# Fitting a helical minibinder to NlpE

The target was the copper resistance protein NlpE from Prevotellaceae. Its binding site combined a largely nonpolar strand surface with flanking loops that offered backbone hydrogen bonds and an acidic side chain. All structures and outcomes described here were computed, and none was measured in an experiment.

Target sequence: MDSITGTYYGVLPPDIKTTLTLNADGTYLLIQPYKEKQKEQERLRGTFQVLDYNILMLVHPSSGEHTFYKVKDANHIVLIDSFGNEPQKEDKKNYILKGKYRKI

Starting binder, 67 residues: DRRLSAAELMRIFERLVRELSRAYRELREASGEEKRRVKREIEELLRQLTRVWQERIRQLEREARAQ

Predicted starting complex, target first:
Amino acid sequence: MDSITGTYYGVLPPDIKTTLTLNADGTYLLIQPYKEKQKEQERLRGTFQVLDYNILMLVHPSSGEHTFYKVKDANHIVLIDSFGNEPQKEDKKNYILKGKYRKI
Amino acid sequence: DRRLSAAELMRIFERLVRELSRAYRELREASGEEKRRVKREIEELLRQLTRVWQERIRQLEREARAQ
Repeated sequence: MDSITGTYYGVLPPDIKTTLTLNADGTYLLIQPYKEKQKEQERLRGTFQVLDYNILMLVHPSSGEHTFYKVKDANHIVLIDSFGNEPQKEDKKNYILKGKYRKI
Repeated sequence: DRRLSAAELMRIFERLVRELSRAYRELREASGEEKRRVKREIEELLRQLTRVWQERIRQLEREARAQ
């Protein structure tokens, strides 16, 4: 259904403020700071695919490179590797993006 | 020399996505050597997906320059 659509927020290592919006039409908007220009943000628009029911594969619009997240529940997604492996348990909290304004 | 049409590339992309989704299902259920085999399949599917995507981008760039 559309249970994964919405906007997710987190700070990914190394201290990268991340906003990821997943749209119902299969597109995403990723907002992250430019590392060399602290006050500017990069806005990246691409497409994503849902694989096996809970894996999100984001496709970079020009390079075709893949970034993966696993949906943990209605309000949490975690950055994973290309095989679905989550970060080590002691580090996992640092790779979660949290959804806001969605009612379970 | 011979180039695939945009429609052909998109059909290939869609097929690869379906195969990848199936491969992830298999990986979730696999163990031992079966798991390693499925991981190798996933790596190959991802490489093919990237190649198809990049070819489509090159087509769009060529079309833009031709205009």

The binder's first helix lay along target Gln49, Leu51 and Asp52, its second crossed Phe68, His66 and the loop from Pro61 to Ser63, and both helices met target Phe83. Each variant carried mutations in the binder and was compared with the parent sequence, the best design up to that point.

## 1. Thr50 and Gln54

Serine in place of Thr50, with arginine in place of Gln54, was predicted to weaken binding sharply. Ser50 kept the hydrogen bond to the backbone of target Gly64, while Arg54 rested against target Ser63 without glutamine's backbone bond. That missing bond may have mattered, as may serine's lack of a methyl group.

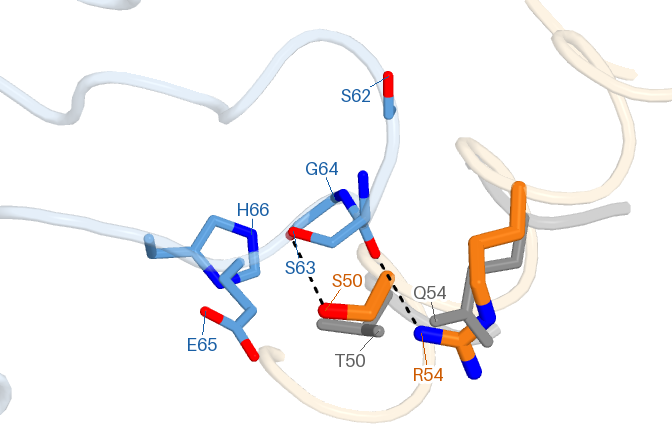
Serine at 50 and arginine at 54 beside target Ser63 and Gly64, with old side chains gray, new ones orange and target residues blue. In every panel, a dashed line is a polar contact in that particular model; the description keeps to bonds found in a majority of the models.

## 2. Leu49 and Gln54

With histidine in place of Leu49 and arginine in place of Gln54, the modelled interaction got stronger. Leucine had only grazed target Met57 and His66; histidine packed against them and Val59, and hydrogen-bonded to His66. Arg54 now both touched target Ser63 and bonded to its backbone. Either mutation could have contributed, and both entered the parent sequence.

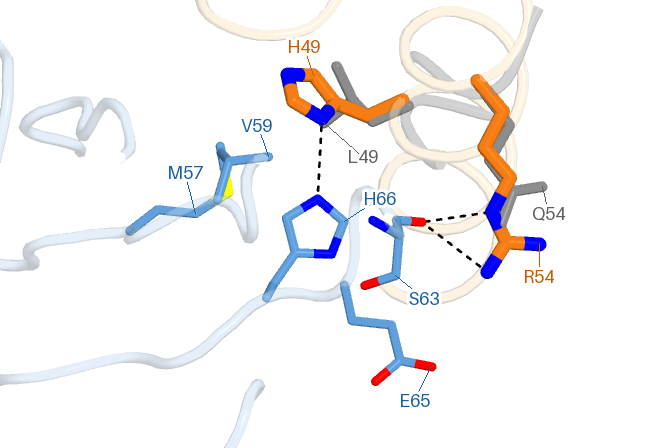
Histidine at 49 and arginine at 54 with target Met57, Val59, Ser63 and His66.

## 3. Leu46 and Arg54

Methionine in place of Leu46 and glutamine in place of Arg54 brought a large predicted loss. Methionine retained leucine's contacts with target His66 and Phe68 and reached Ser82. Glutamine kept the bond to target Ser63 but no longer packed there. Lost packing or methionine's flexibility may have been responsible.

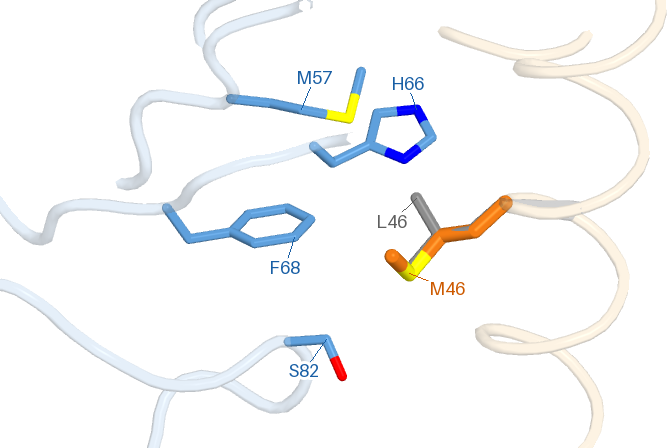
Methionine at 46 near target His66, Phe68 and Ser82.

## 4. Arg25 and Glu43

Histidine in place of Arg25, alongside tryptophan in place of Glu43, was predicted to diminish binding greatly. Arg25 had brushed target Asp52, and Glu43 had leaned on target Phe83. The variant could not be placed reliably, so crowding by the bulky indole remained only a possibility.

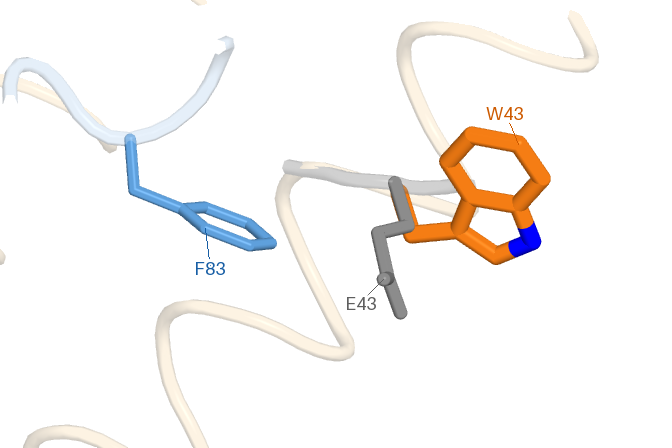
Tryptophan at 43 beside target Phe83, overlaid on the parent's pose.

## 5. Leu20 and Glu43

A variant with tryptophan in place of Leu20 and alanine in place of Glu43 was predicted to bind much worse. Trp20 kept target Met57 but traded Leu51 for Phe68, and Ala43 fell short of Phe83. Binder Ser21 and Arg54 also lost their bonds to the target backbone, suggesting that the large ring disturbed the fit.

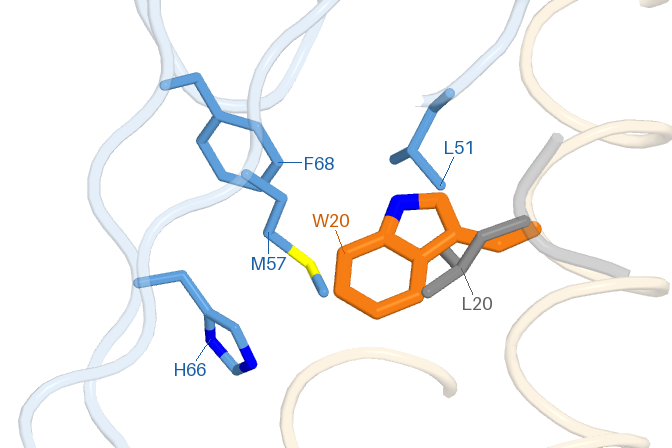
Tryptophan at 20 among target Leu51, Met57 and Phe68.

## 6. Thr50 and Trp53

Histidine in place of Thr50 and tyrosine in place of Trp53 left predicted binding essentially unchanged. Tyrosine reproduced tryptophan's packing on target Val59, Pro61 and Gly64 and its backbone bonds to His60 and Pro61. His50 moved its hydrogen bond from target Gly64 to Ser63 and touched Glu65, while binder Arg54 let go of Ser63. These exchanges apparently balanced, and the parent sequence was retained.

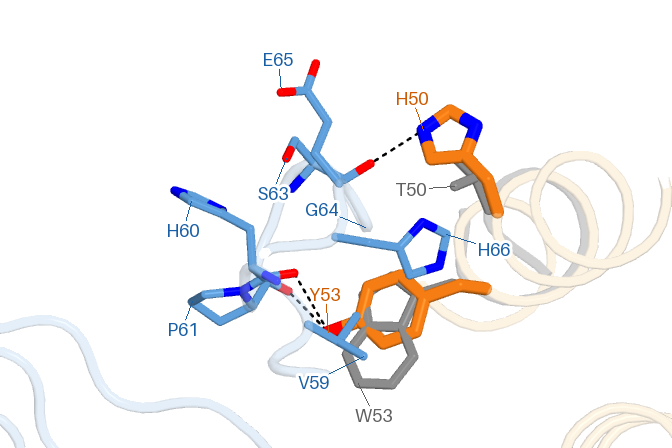
Histidine at 50 and tyrosine at 53 along target Val59, His60, Pro61, Ser63 and Gly64.

## 7. Ile42 and Leu46

The modelled interaction became far weaker with glutamine in place of Ile42 and aspartate in place of Leu46. The original side chains had covered target Phe83, His66 and Phe68. No dependable pose emerged, plausibly because polar groups, especially a carboxylate, are costly to bury against aromatic rings.

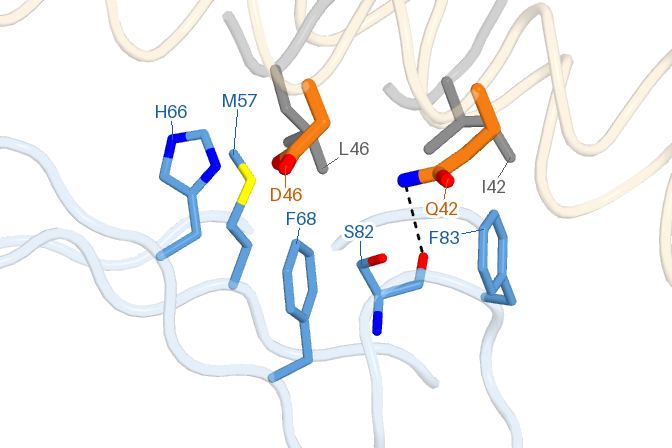
Glutamine at 42 and aspartate at 46 near target His66, Phe68 and Phe83.

## 8. Tyr24 and Arg28

Glutamate in place of Tyr24, with lysine in place of Arg28, produced a steep predicted loss. Tyrosine had packed against target Leu51, Ile55, Ser82 and Phe83 and bonded to the Ser82 backbone; arginine had formed a salt bridge with Asp52. The new pose was uncertain. Lysine preserved the charge, so glutamate in a nonpolar setting seemed the likelier cause.

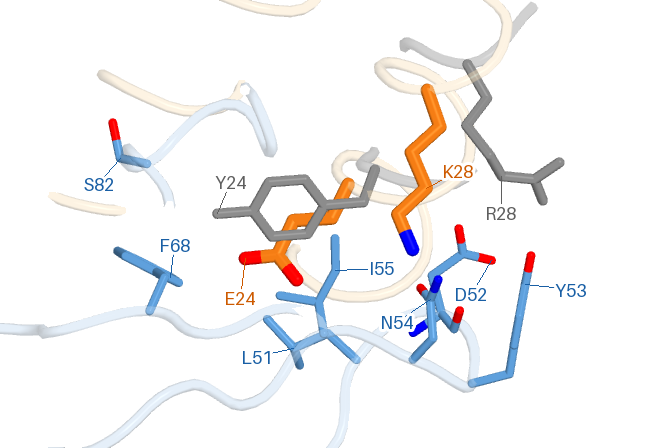
Glutamate at 24 and lysine at 28 near target Leu51, Asp52, Ile55 and Ser82, overlaid on the parent's pose.

## 9. Lys39 and His49

Arginine in place of Lys39 and isoleucine in place of His49 were predicted to weaken binding substantially. Arginine stayed against target Phe83, as lysine had. Isoleucine gave up histidine's packing and hydrogen bond and merely skimmed target His66, much like the original leucine. This hinted that an aliphatic side chain suited position 49 less well.

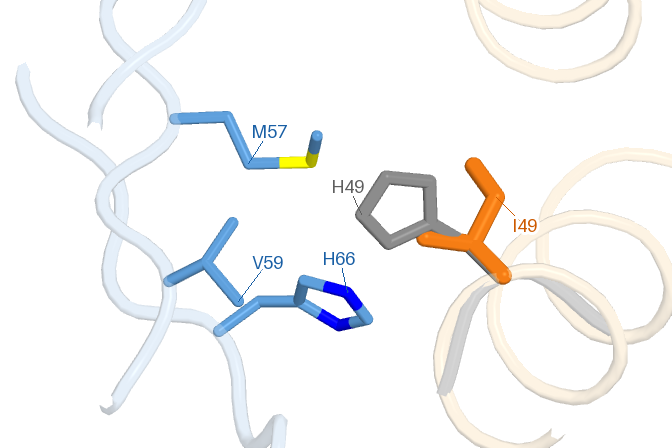
Isoleucine at 49 beside target Met57, Val59 and His66.

## 10. Leu27 and Ile42

With valine in place of Leu27 and lysine in place of Ile42, the binder was predicted to bind far worse. Valine still touched target Phe83, but lysine left that ring and bonded to the Ser82 backbone. Neither this bond nor a new salt bridge from binder Arg25 to target Asp52 seemed to repay the thinner nonpolar cover.

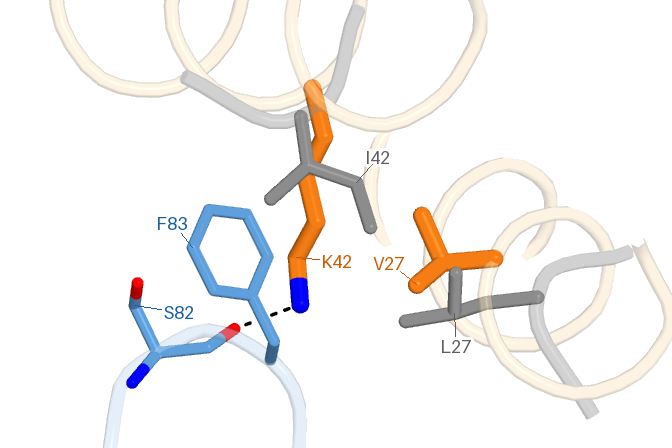
Valine at 27 and lysine at 42 with target Ser82 and Phe83.

## 11. Tyr24 and Arg25

Leucine in place of Tyr24 and glutamine in place of Arg25 gave a large predicted loss, with no trustworthy pose. Although hydrophobic, leucine lacked the reach and hydroxyl with which tyrosine had engaged target Ser82. Glutamine also removed a positive charge near target Asp52, so either mutation could have hurt.

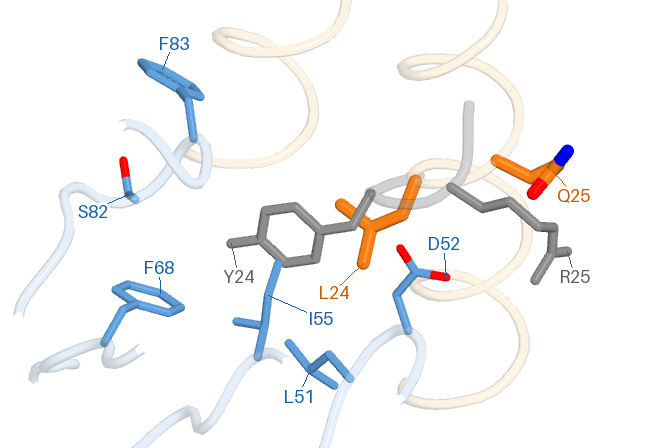
Leucine at 24 and glutamine at 25 near target Leu51, Asp52, Ser82 and Phe83, overlaid on the parent's pose.

## 12. Val17 and Arg28

Methionine in place of Val17, paired with isoleucine in place of Arg28, was predicted to diminish binding markedly. Met17 extended beyond target Gln49 to Leu51 and Met57, while binder Leu20 lost Leu51. Ile28 met target Tyr53 but could not ion-pair with Asp52. Binder Arg25 took over that salt bridge, yet Ser21 lost its bond to the Asp52 backbone, so the rearrangement probably cost more than it returned.

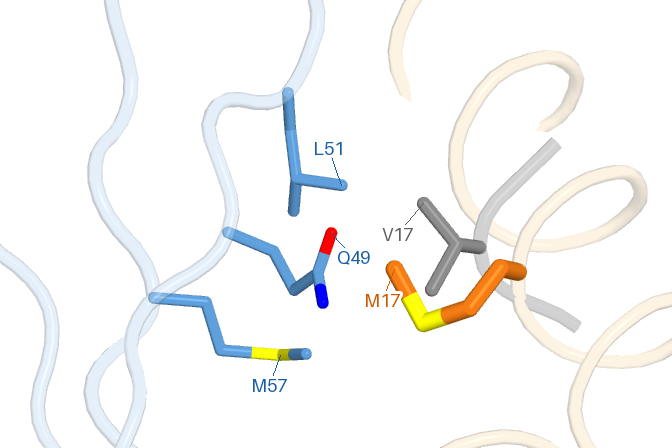
Methionine at 17 against target Gln49, Leu51 and Met57.

## 13. Val17 and Leu46

The modelled interaction weakened greatly with alanine in place of Val17 and histidine in place of Leu46. Alanine made only glancing contact with target Gln49, where valine had packed. Histidine kept target His66 and Phe68 and added a bond to the Ser82 backbone. A gap at 17 or buried polarity at 46 may have outweighed that addition.

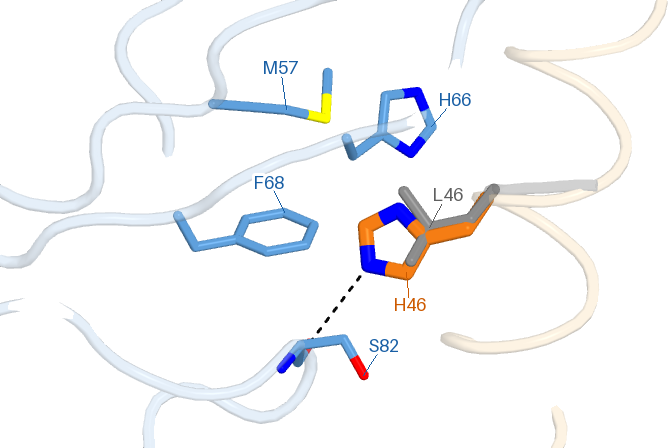
Histidine at 46 among target His66, Phe68 and Ser82.

## 14. His49 and Arg54

Arginine in place of His49 and glutamine in place of Arg54 were predicted to weaken binding severely. Arg49 touched target Met57 and His66 but lost Val59 and the hydrogen bond, while Gln54 again bonded to target Ser63 without packing. A long, charged chain appeared a poor substitute for the compact ring, though its effect was not isolated.

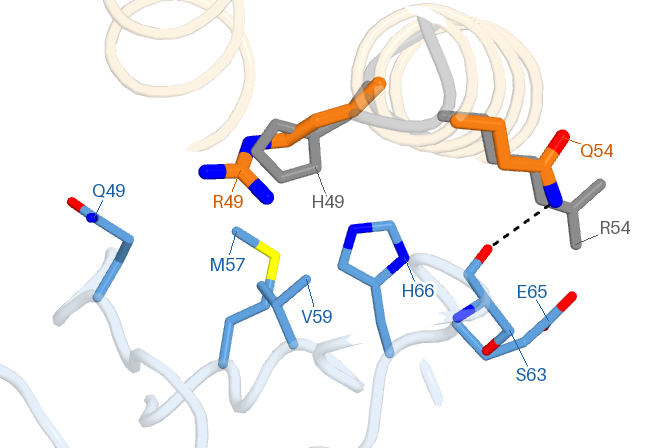
Arginine at 49 and glutamine at 54 with target Met57, Val59, Ser63 and His66.

## 15. Tyr24 and Glu43

A major predicted loss followed from methionine in place of Tyr24 and arginine in place of Glu43. Of tyrosine's contacts, methionine kept only a faint one with target Ser82, and Arg43 did not hold Phe83. The binder shifted and its Arg28 lost the salt bridge to target Asp52, consistent with tyrosine having anchored the first helix.

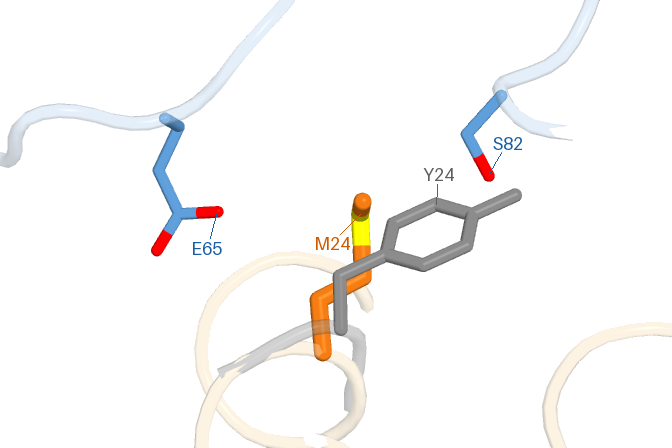
Methionine at 24 with target Glu65 and Ser82, the parent binder overlaid on the new pose.

## 16. Tyr24 and Lys35

The variant with leucine in place of Tyr24 and glutamate in place of Lys35 was predicted to bind much worse, and its pose was unresolved. Lys35 had made no lasting contact with the target. The loss of tyrosine's packing and hydrogen bond was therefore the more probable cause, although the charge reversal could have contributed.

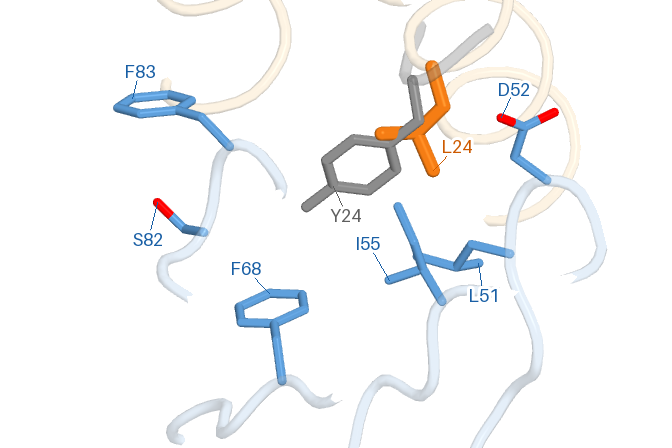
Leucine at 24 near target Leu51, Ile55, Ser82 and Phe83, overlaid on the parent's pose.

## 17. Phe13 and Ile57

Leucine in place of Phe13 and valine in place of Ile57 were predicted to boost binding. Neither side chain at 13 engaged the target steadily. Isoleucine had grazed target Pro61 and Ser62, whereas the smaller valine settled against Ser62; binder Tyr24 lost contact with target Ile55. These modest changes did not clearly explain the gain. Both mutations were kept.

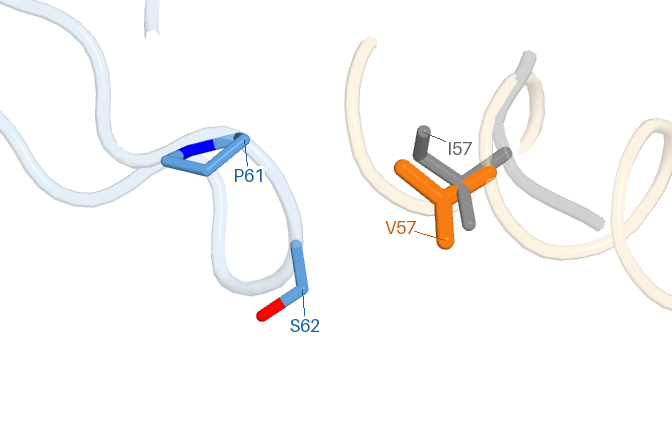
Valine at 57 beside target Pro61 and Ser62.

## What the target favored

Variant 17 was the best design and was predicted to bind far better than the starting binder. It carried Leu13, His49, Arg54 and Val57, and in its confidently modelled interface Arg54 also formed a salt bridge with target Glu65.

Final binder: DRRLSAAELMRILERLVRELSRAYRELREASGEEKRRVKREIEELLRQHTRVWRERVRQLEREARAQ

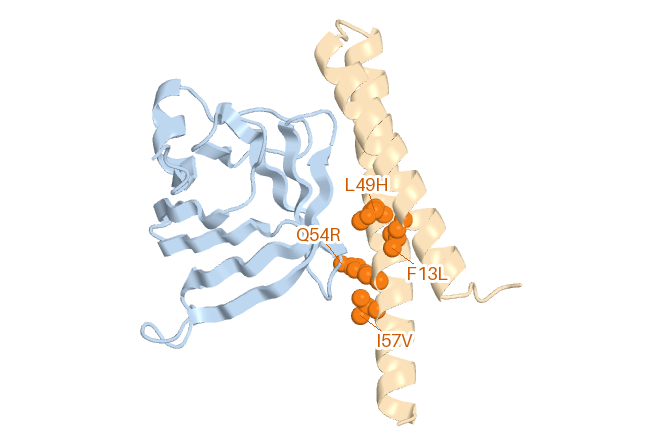
The final complex, with the target pale blue, the binder pale orange and side chains that differ from the start as orange spheres.

The predictions favored a nonpolar center: binder Val17 and Leu20 along target Gln49, Leu51 and Met57, Leu46 over target His66 and Phe68, and Leu27 and Ile42 around target Phe83, flanked by binder Lys39 and Glu43. They also favored rings that could both pack and hydrogen-bond, namely tyrosine at 24 facing target Ser82, histidine at 49 facing His66, and tryptophan or tyrosine at 53 facing Pro61. At the rim, preferred designs had arginines at 28 and 54 for target Asp52 and Glu65, Ser21 and Thr50 bonding to the target backbone, and a compact valine at 57.

Because mutations came in pairs, these preferences remained inferences. The predictions argued against replacing Tyr24 with a nonaromatic residue, putting polar or charged groups at 42 or 46, and adding bulk at 17, 20 or 43. A new hydrogen bond was no assurance of a predicted gain when it came at the expense of nonpolar packing.